Student: The target is subunit d of mitochondrial ATP synthase from Gongylonema pulchrum, possibly just one domain of it, and the binder is a nanobody.

Target sequence: MDKLLPKKTKEELEAIARDNSLAPDKKYVKFHDVFNELDAEIKEKLPLPPMYAGLHDETKTKIRAIFREKTSFDEKQEKLENLYQTLSEEEKKLAPEWGEIRR

Starting nanobody: QVQLQESGGGLVQAGGSLRLSCTYSGQTLLIYTMGWFRQAPGKERETVATIRLRSGTTQYADAVKGRFTISRDNAKDTVYLEMNSLKPEDTAVYYCASRGGVLYPPPKTNWGQGTQVTVSS

Here is the predicted structure of the unmutated complex.
Amino acid sequence: MDKLLPKKTKEELEAIARDNSLAPDKKYVKFHDVFNELDAEIKEKLPLPPMYAGLHDETKTKIRAIFREKTSFDEKQEKLENLYQTLSEEEKKLAPEWGEIRR
Amino acid sequence: QVQLQESGGGLVQAGGSLRLSCTYSGQTLLIYTMGWFRQAPGKERETVATIRLRSGTTQYADAVKGRFTISRDNAKDTVYLEMNSLKPEDTAVYYCASRGGVLYPPPKTNWGQGTQVTVSS
């Protein structure tokens, strides 16, 4: 991870992390915005968040495509929720931390 | 922290109407999807309706389509369930729930305390 990121990017992420005036949820939006501006070549090499690790490879490929887009935080959330809705019930069980409100 | 407060339950005659309200507070940037769920005695909790707060996208259980409407008022931090043409089988405890977005892992689900809806024949 560290070796994949430009120095400027690491400095921006560190500054956000140290900013005690930001609530944690606002920090996540700012982290997203920093990652959003990375070159596509760098984005392709970044690992997916661990919560997606159990999903089928086809689904992971679609998730990576969403993360490569220079769309807003909210747009990415909408696309990920839509993708979740296309999954079989069997595959949804492979990512219990993802998706809609459940029983 | 996310806090949910339900209101609007009660006793109503078959064919009648009720409106449930759920006011949410706390870290509202973490609230992406809101929903209404219900649990009748001896049955498992089931989804009634959900709404995505940013887009307004809704989903409904088949049993309530055409009779129930979920809506939002983002200015009041409130989600509503308008229930029309009520039937005795709609009798249940109705729960409000919220979930954070998936870009903020792991998403956290929060549940209200529930409000009783009783539909008499």
């Amino acid at each position: 991870m560290d070796k994949l990121l430009p120095k400027k990017t690491k400095e921006e992420l560190e500054a956000i992390a140290r900013d005690n005036s930001l609530a944690p949820d606002k920090k996540y939006v700012k982290f997203h915005d920093v990652f959003n501006e990375l070159d596509a070549e760098i984005k392709e090499k970044l690992p997916l968040p661990p919560m997606y690790a159990g999903l089928h490879d086809e689904t992971k490929t679609k998730i990576r495509a969403i993360f490569r887009e220079k769309t807003s935080f909210d747009e990415k959330q909408e696309k990920l929720e839509n993708l979740y809705q296309t999954l079989s019930e069997e595959e949804k069980k492979l990512a219990p931390e993802w998706g809609e409100i459940r029983r | 922290q996310v806090q949910l407060q339900e209101s609007g339950g009660g006793l109503v005659q078959a064919g009648g109407s009720l409106r449930l309200s759920c006011t949410y507070s706390g870290q509202t940037l973490l609230i992406y999807t809101m929903g209404w769920f219900r649990q009748a005695p001896g049955k498992e909790r089931e989804t009634v309706a959900t709404i995505r707060l940013r887009s307004g996208t809704t989903q409904y259980a088949d049993a309530v389509k055409g009779r129930f409407t979920i809506s939002r008022d983002n200015a009041k931090d409130t989600v509503y369930l308008e229930m029309n043409s009520l039937k005795p089988e709609d009798t249940a405890v109705y729960y409000c729930a919220s979930r954070g977005g998936v870009l903020y892992p792991p998403p956290k689900t929060n549940w209200g305390q529930g409000t009783q809806v009783t539909v008499s024949s």

Where is the site?

Tutor: It spans helices carrying the target's D25, Y28 and F73 and an acidic stretch including E78 and E81, plus the tail from E97 to R103. Numbering runs sequentially along each chain, with no antibody scheme. All structures and effects here come from computation, not experiment.

Student: In the binder's CDR3, Y104 rests against the target's Y28. What does Y104->I do?

Tutor: Predicted affinity is higher, and this becomes the running best. Isoleucine keeps the Y28 contact and also reaches the target's D25 and F73. A compact, branched side chain may fit this aromatic patch more easily.

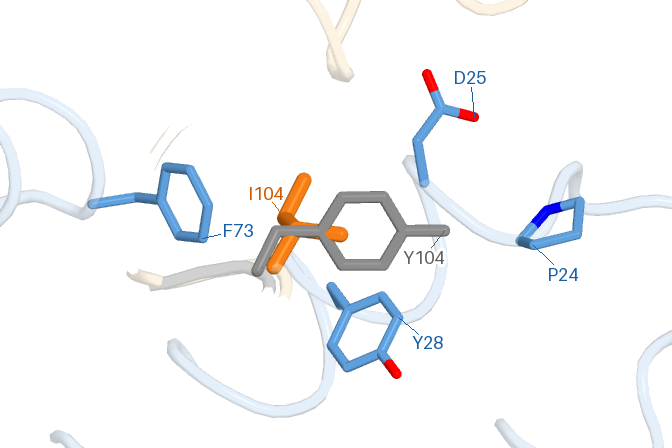
Y104->I near the target's D25, Y28 and F73, with the old side chain gray, the new one orange and target residues blue. Throughout, dashed lines are the polar contacts of just the one model drawn; the discussion ignores those that don't recur across predictions.

Student: What about Q27->R with Y32->T, in CDR1? Q27 grazes the target's P24 and D25, while Y32 lies against Q77 and E81 and hydrogen-bonds to E78.

Tutor: Computed binding goes down sharply, and the variant cannot be placed reliably on the target. Losing tyrosine's reach to the acidic helix is a plausible cause, but the two mutations cannot be separated.

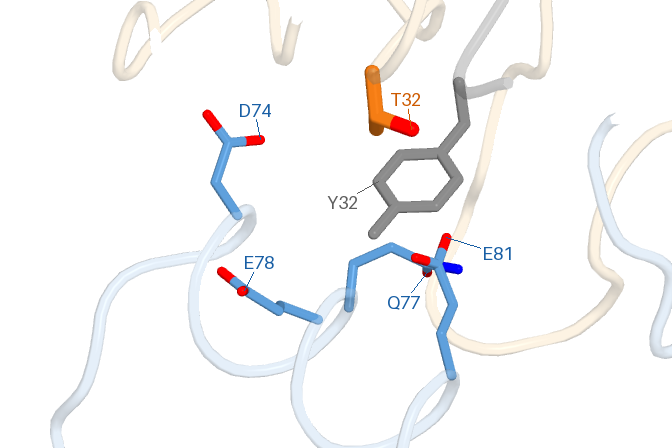
Y32->T with the target's Q77, E78 and E81.

Student: The binder's R99 forms a salt bridge with the target's E81, hydrogen-bonds to the backbone of its G99 and packs against G99 and I101. How does R99->G fare?

Tutor: It is predicted to destabilize the complex. Glycine only brushes the target's E100 and I101. Arginine's length probably lets it engage helix and tail together, which a residue without a side chain cannot do.

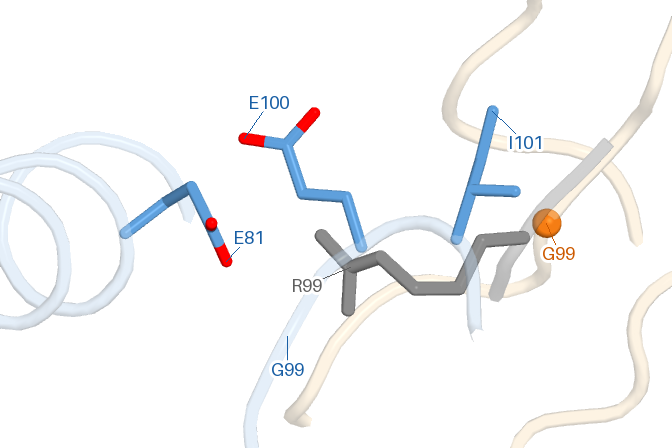
R99->G with the target's E81, G99, E100 and I101.

Student: And P106->V? That CDR3 proline makes only faint contact with the target's E97.

Tutor: Predicted affinity is lower. Valine finds no lasting contact, the binder's I104 leaves D25 and F73, and its P107 leaves E97. Proline restricts the backbone, so it may serve mainly to position its neighbors.

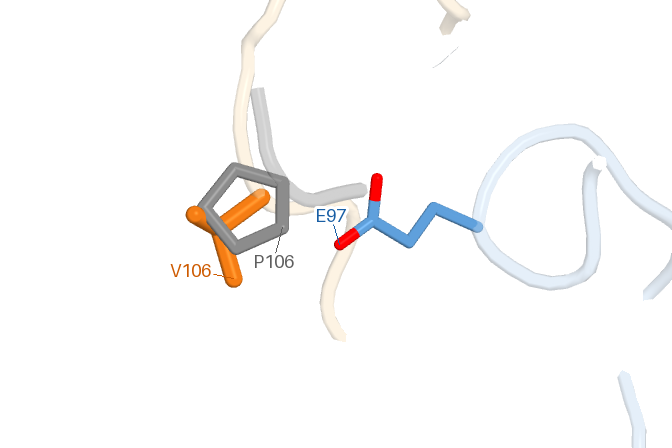
P106->V with the target's E97.

Student: Take L29->V with R52->E. L29 packs against the target's D25, K26 and V29, with a backbone hydrogen bond to D25. R52, in CDR2, has a salt bridge to E78, lies against E81 and hydrogen-bonds to N82.

Tutor: The pair is predicted to destabilize the complex severely, leaving no trustworthy model of the bound state. Glutamate facing E78 and E81 should be repelled, though shortening L29 could also contribute.

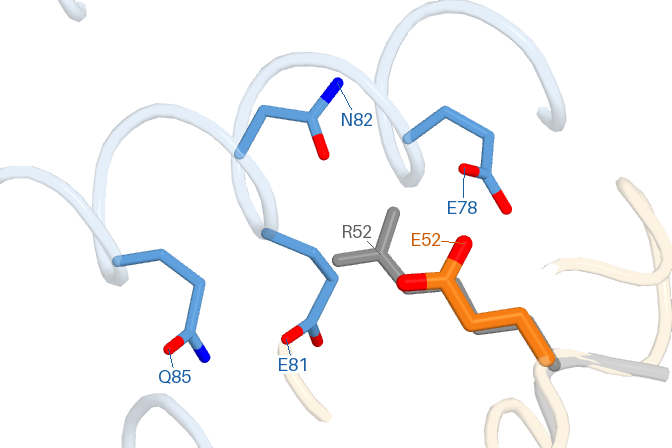
R52->E, laid onto the earlier design's pose, with the target's E78, E81 and N82.

Student: The binder's T109 sits against the target's I101. What happens with T109->E?

Tutor: Computed binding is essentially unchanged, so the running best stays. Glutamate keeps I101, packs against the target's R102 and hydrogen-bonds to its backbone. The cost of ordering a long, flexible side chain may offset those gains.

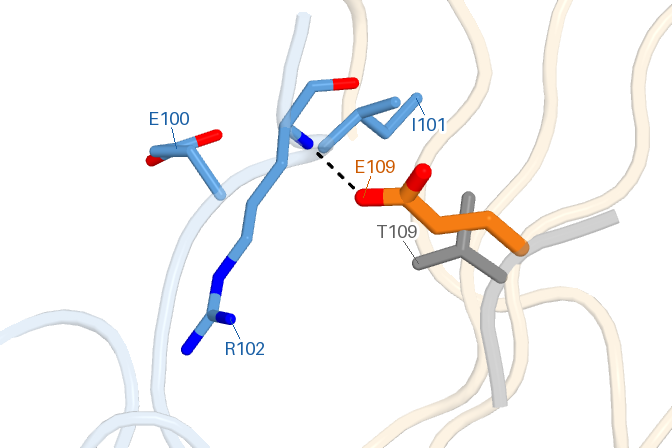
T109->E with the target's I101 and R102.

Student: Suppose T109->D comes with P105->S. T109 touches the target's I101, and P105 rests on its Y28.

Tutor: Computed binding goes up, and both mutations are carried forward. Aspartate keeps I101 and hydrogen-bonds to the backbone of the target's R102, while serine just skims M51. The interface also rearranges: the binder's L30 gains Y28 and F73, and Q27 settles against P24, but R99 loses its salt bridge, and Y32 and V102 lose hydrogen bonds. Either a better grip on the tail or a freer CDR3 could explain the gain, so neither mutation can take sole credit.

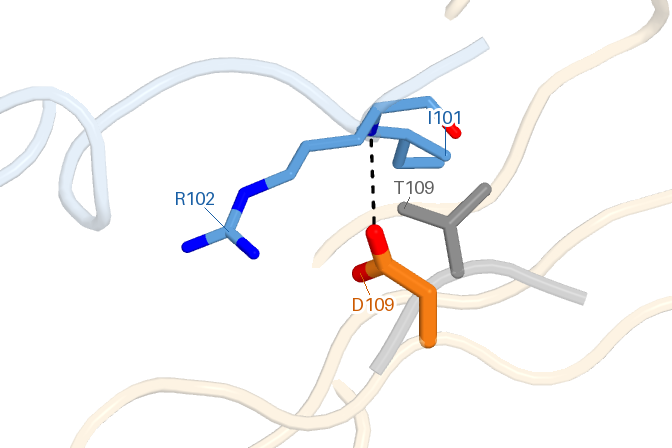
T109->D with the target's I101 and R102.

Student: In CDR2, S55 hydrogen-bonds to the target's E78. What does S55->M give?

Tutor: Predicted affinity is lower. Methionine lies against E78 without the hydrogen bond, and a nonpolar side chain is probably a poor partner for a carboxylate.

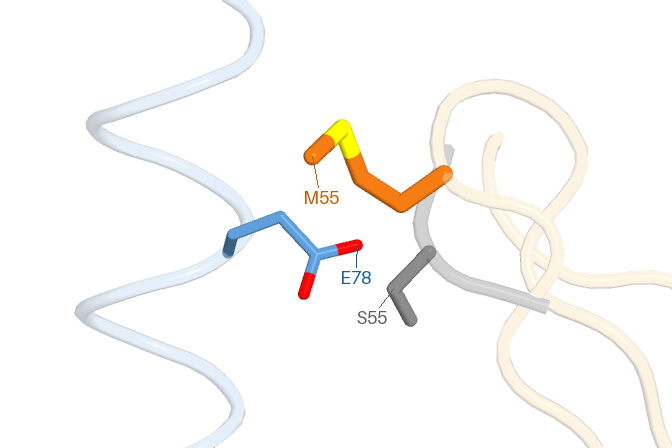
S55->M with the target's E78.

Student: How about R52->L on its own? The arginine has its salt bridge to the target's E78, packing on E81, and hydrogen bonds to N82 and the E81 backbone.

Tutor: Computed binding goes down. Leucine retains only the packing on E81. It can mimic arginine's hydrocarbon stem, but the charged, hydrogen-bonding tip appears to matter too.

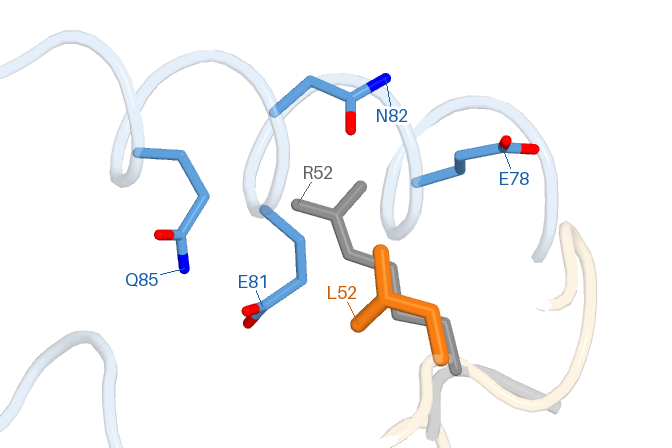
R52->L with the target's E78, E81 and N82.

Student: The binder's V102 now packs against the target's Y28. What about V102->F?

Tutor: Predicted affinity stays about level, and the mutation is not kept. The ring reaches the target's F31, H32 and F73 as well as Y28. Elsewhere, the binder's P107 gains E97 and P106 loses M51. There seems to be room for a ring, but touching more residues need not improve the fit.

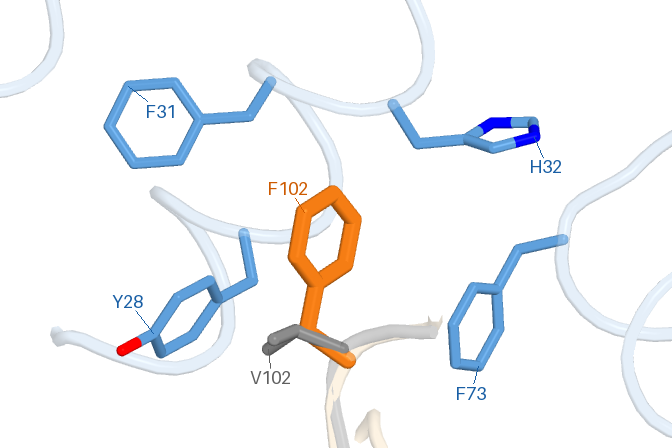
V102->F with the target's Y28, F31, H32 and F73.

Student: And P107->Q, where the binder's proline leans on the target's M51?

Tutor: Predicted affinity is much lower. Glutamine leaves M51 and hardly reaches E97. In CDR1, Q27 comes away from P24 and D25, and L29 loses its backbone hydrogen bond. Such distant changes suggest that this proline helps seat the whole nanobody.

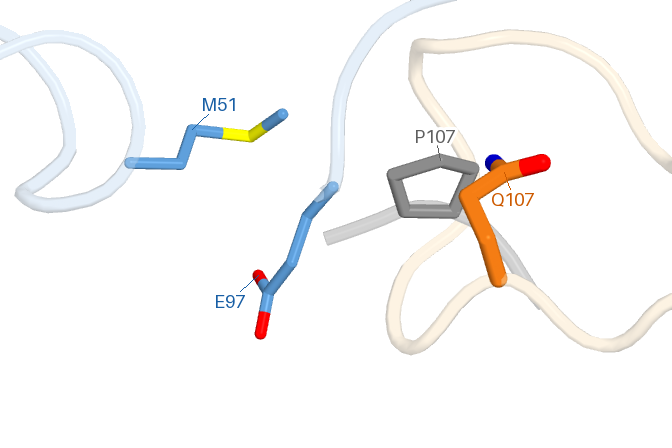
P107->Q with the target's M51 and E97.

Student: Back at S55, with its hydrogen bond to the target's E78, what does S55->R do?

Tutor: It is predicted to destabilize the complex. Despite its opposite charge, arginine merely packs against E78, and a new salt bridge from the binder's R52 to E81 does not compensate. Both long replacements lose the hydrogen bond, so serine's short reach probably suits the spacing.

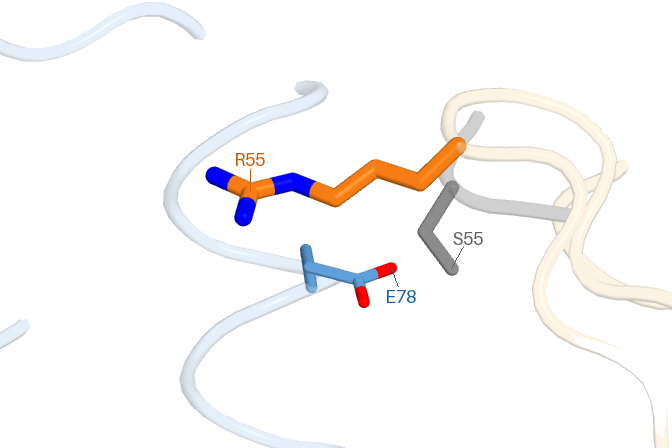
S55->R with the target's E78.

Student: Consider R52->N, again replacing the arginine that engages the target's E78, E81 and N82.

Tutor: Computed binding goes down steeply. Asparagine scarcely touches E81, and the binder's S55 also loses its bond to E78. Being polar is apparently not enough. Asparagine lacks both arginine's charge and the packing that leucine kept, which may explain the larger drop.

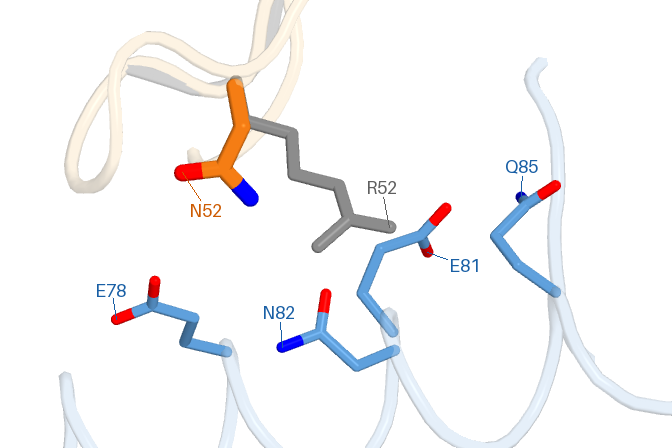
R52->N with the target's E78, E81 and N82.

Student: In CDR1, L30 nestles against the target's D25, Y28 and F73. How does L30->F turn out?

Tutor: Predicted affinity is lower. Phenylalanine keeps D25 and Y28 but loses F73. The binder's Q27 also loses its packing, and L29 its backbone bond to D25, so the rigid ring may nudge CDR1 out of place.

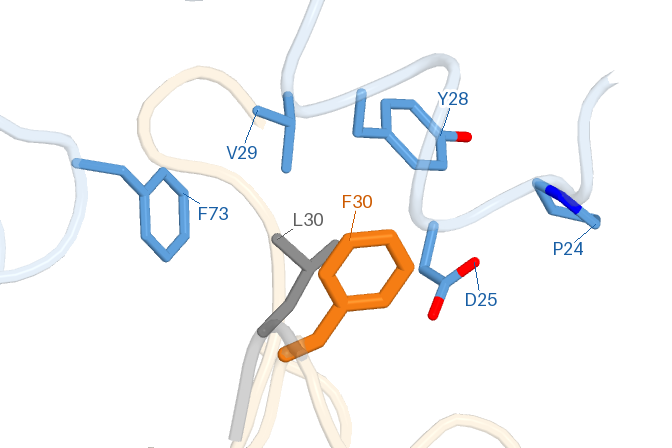
L30->F with the target's D25, Y28 and F73.

Student: What about D109->G? The aspartate touches the target's I101 and hydrogen-bonds to the backbone of its R102.

Tutor: That is predicted to destabilize the complex greatly. Glycine makes its own backbone hydrogen bond to R102 but gives up I101. The binder's R45 ends up near the like-charged R103 of the target, and several CDR1 contacts vanish. Threonine, glutamate and aspartate all packed on I101, so having a side chain here probably helps hold the tail.

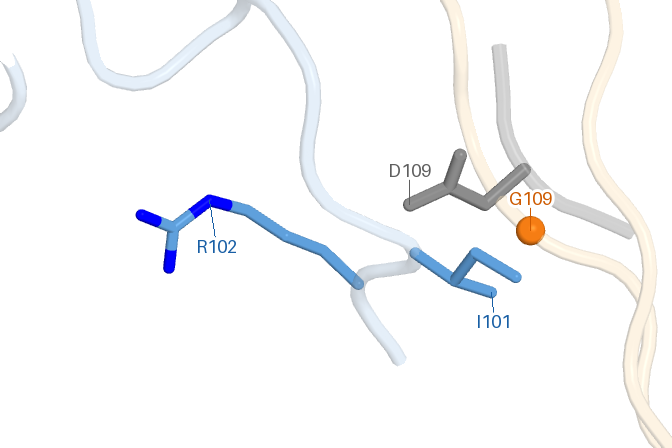
D109->G with the target's I101 and R102.

Student: What if the binder's V102, against the target's Y28, gets the mutation V102->T?

Tutor: Computed binding goes up, making this the running best. Threonine has nearly valine's shape and still packs on Y28. The binder's P107 gains E97 while P106 loses M51, but that also happens with phenylalanine, so the contacts do not explain the gain.

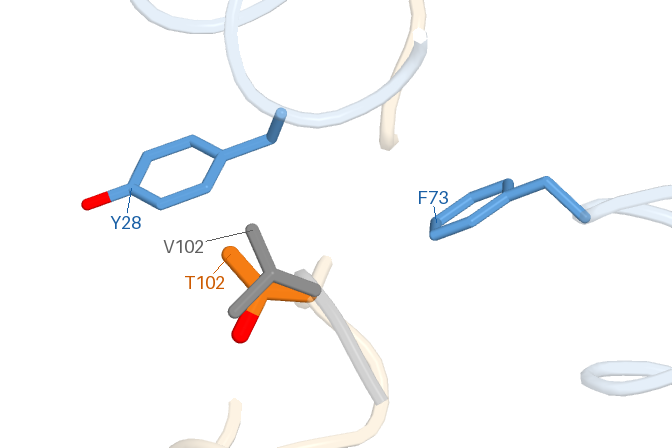
V102->T with the target's Y28 and F73.

Student: In CDR2, T57 only grazes the target's E78. What does T57->K do?

Tutor: Predicted affinity hardly moves, and the running best stands. Lysine hydrogen-bonds to the target's N82 but forms no salt bridge. A bond at the edge of the interface may be worth little more than one to water.

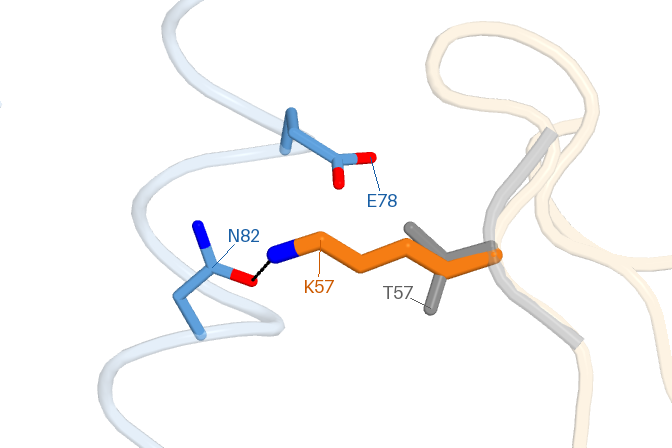
T57->K with the target's E78 and N82.

Student: Which design is best overall?

Tutor: The one carrying V102->T, Y104->I, P105->S and T109->D, all in CDR3. Its predicted affinity is much higher than the starting nanobody's, and its interface is modelled with confidence.

Final sequence: QVQLQESGGGLVQAGGSLRLSCTYSGQTLLIYTMGWFRQAPGKERETVATIRLRSGTTQYADAVKGRFTISRDNAKDTVYLEMNSLKPEDTAVYYCASRGGTLISPPKDNWGQGTQVTVSS

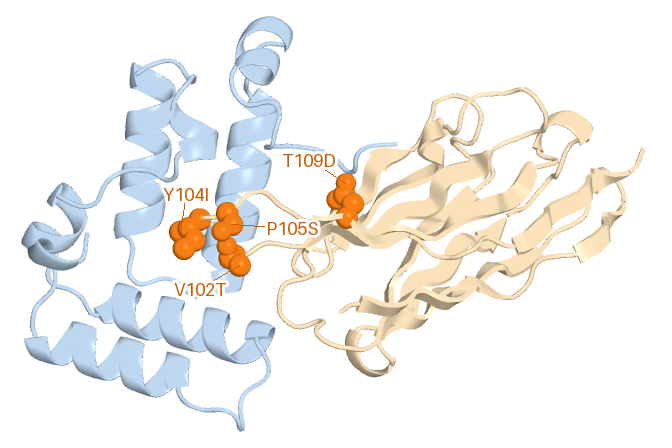
The whole final complex, with the target pale blue, the binder pale orange and side chains that differ from the start as orange spheres.

Student: So what does this target want from a binder?

Tutor: The predictions favor holding three regions together. On the acidic helix, they favor the binder's long, positive R52 against E78, E81 and N82, with a small hydrogen-bond donor, S55, beside it. The binder's Y32 and R54 also contact this helix, though neither is tested alone.

Around the target's D25, Y28 and F73, they favor moderately sized side chains: leucine at binder position 30 and threonine at 102, with L29 and L103 packing nearby. Isoleucine is preferred to tyrosine at 104, although it finally rests on the target's P49. The binder's P106 and P107, by the target's E97 and M51, appear to shape CDR3.

Along the target's tail, they favor the binder's R99 and a side chain at 109 that packs on I101. Aspartate serves there, alongside serine at 105, while the framework's F37 and W111 also cover I101.

They disfavor glycine at binder positions 99 and 109, short or uncharged replacements for R52, long side chains at 55, phenylalanine at 30, and replacing P106 or P107. Added contacts or an opposite charge do not by themselves raise predicted affinity.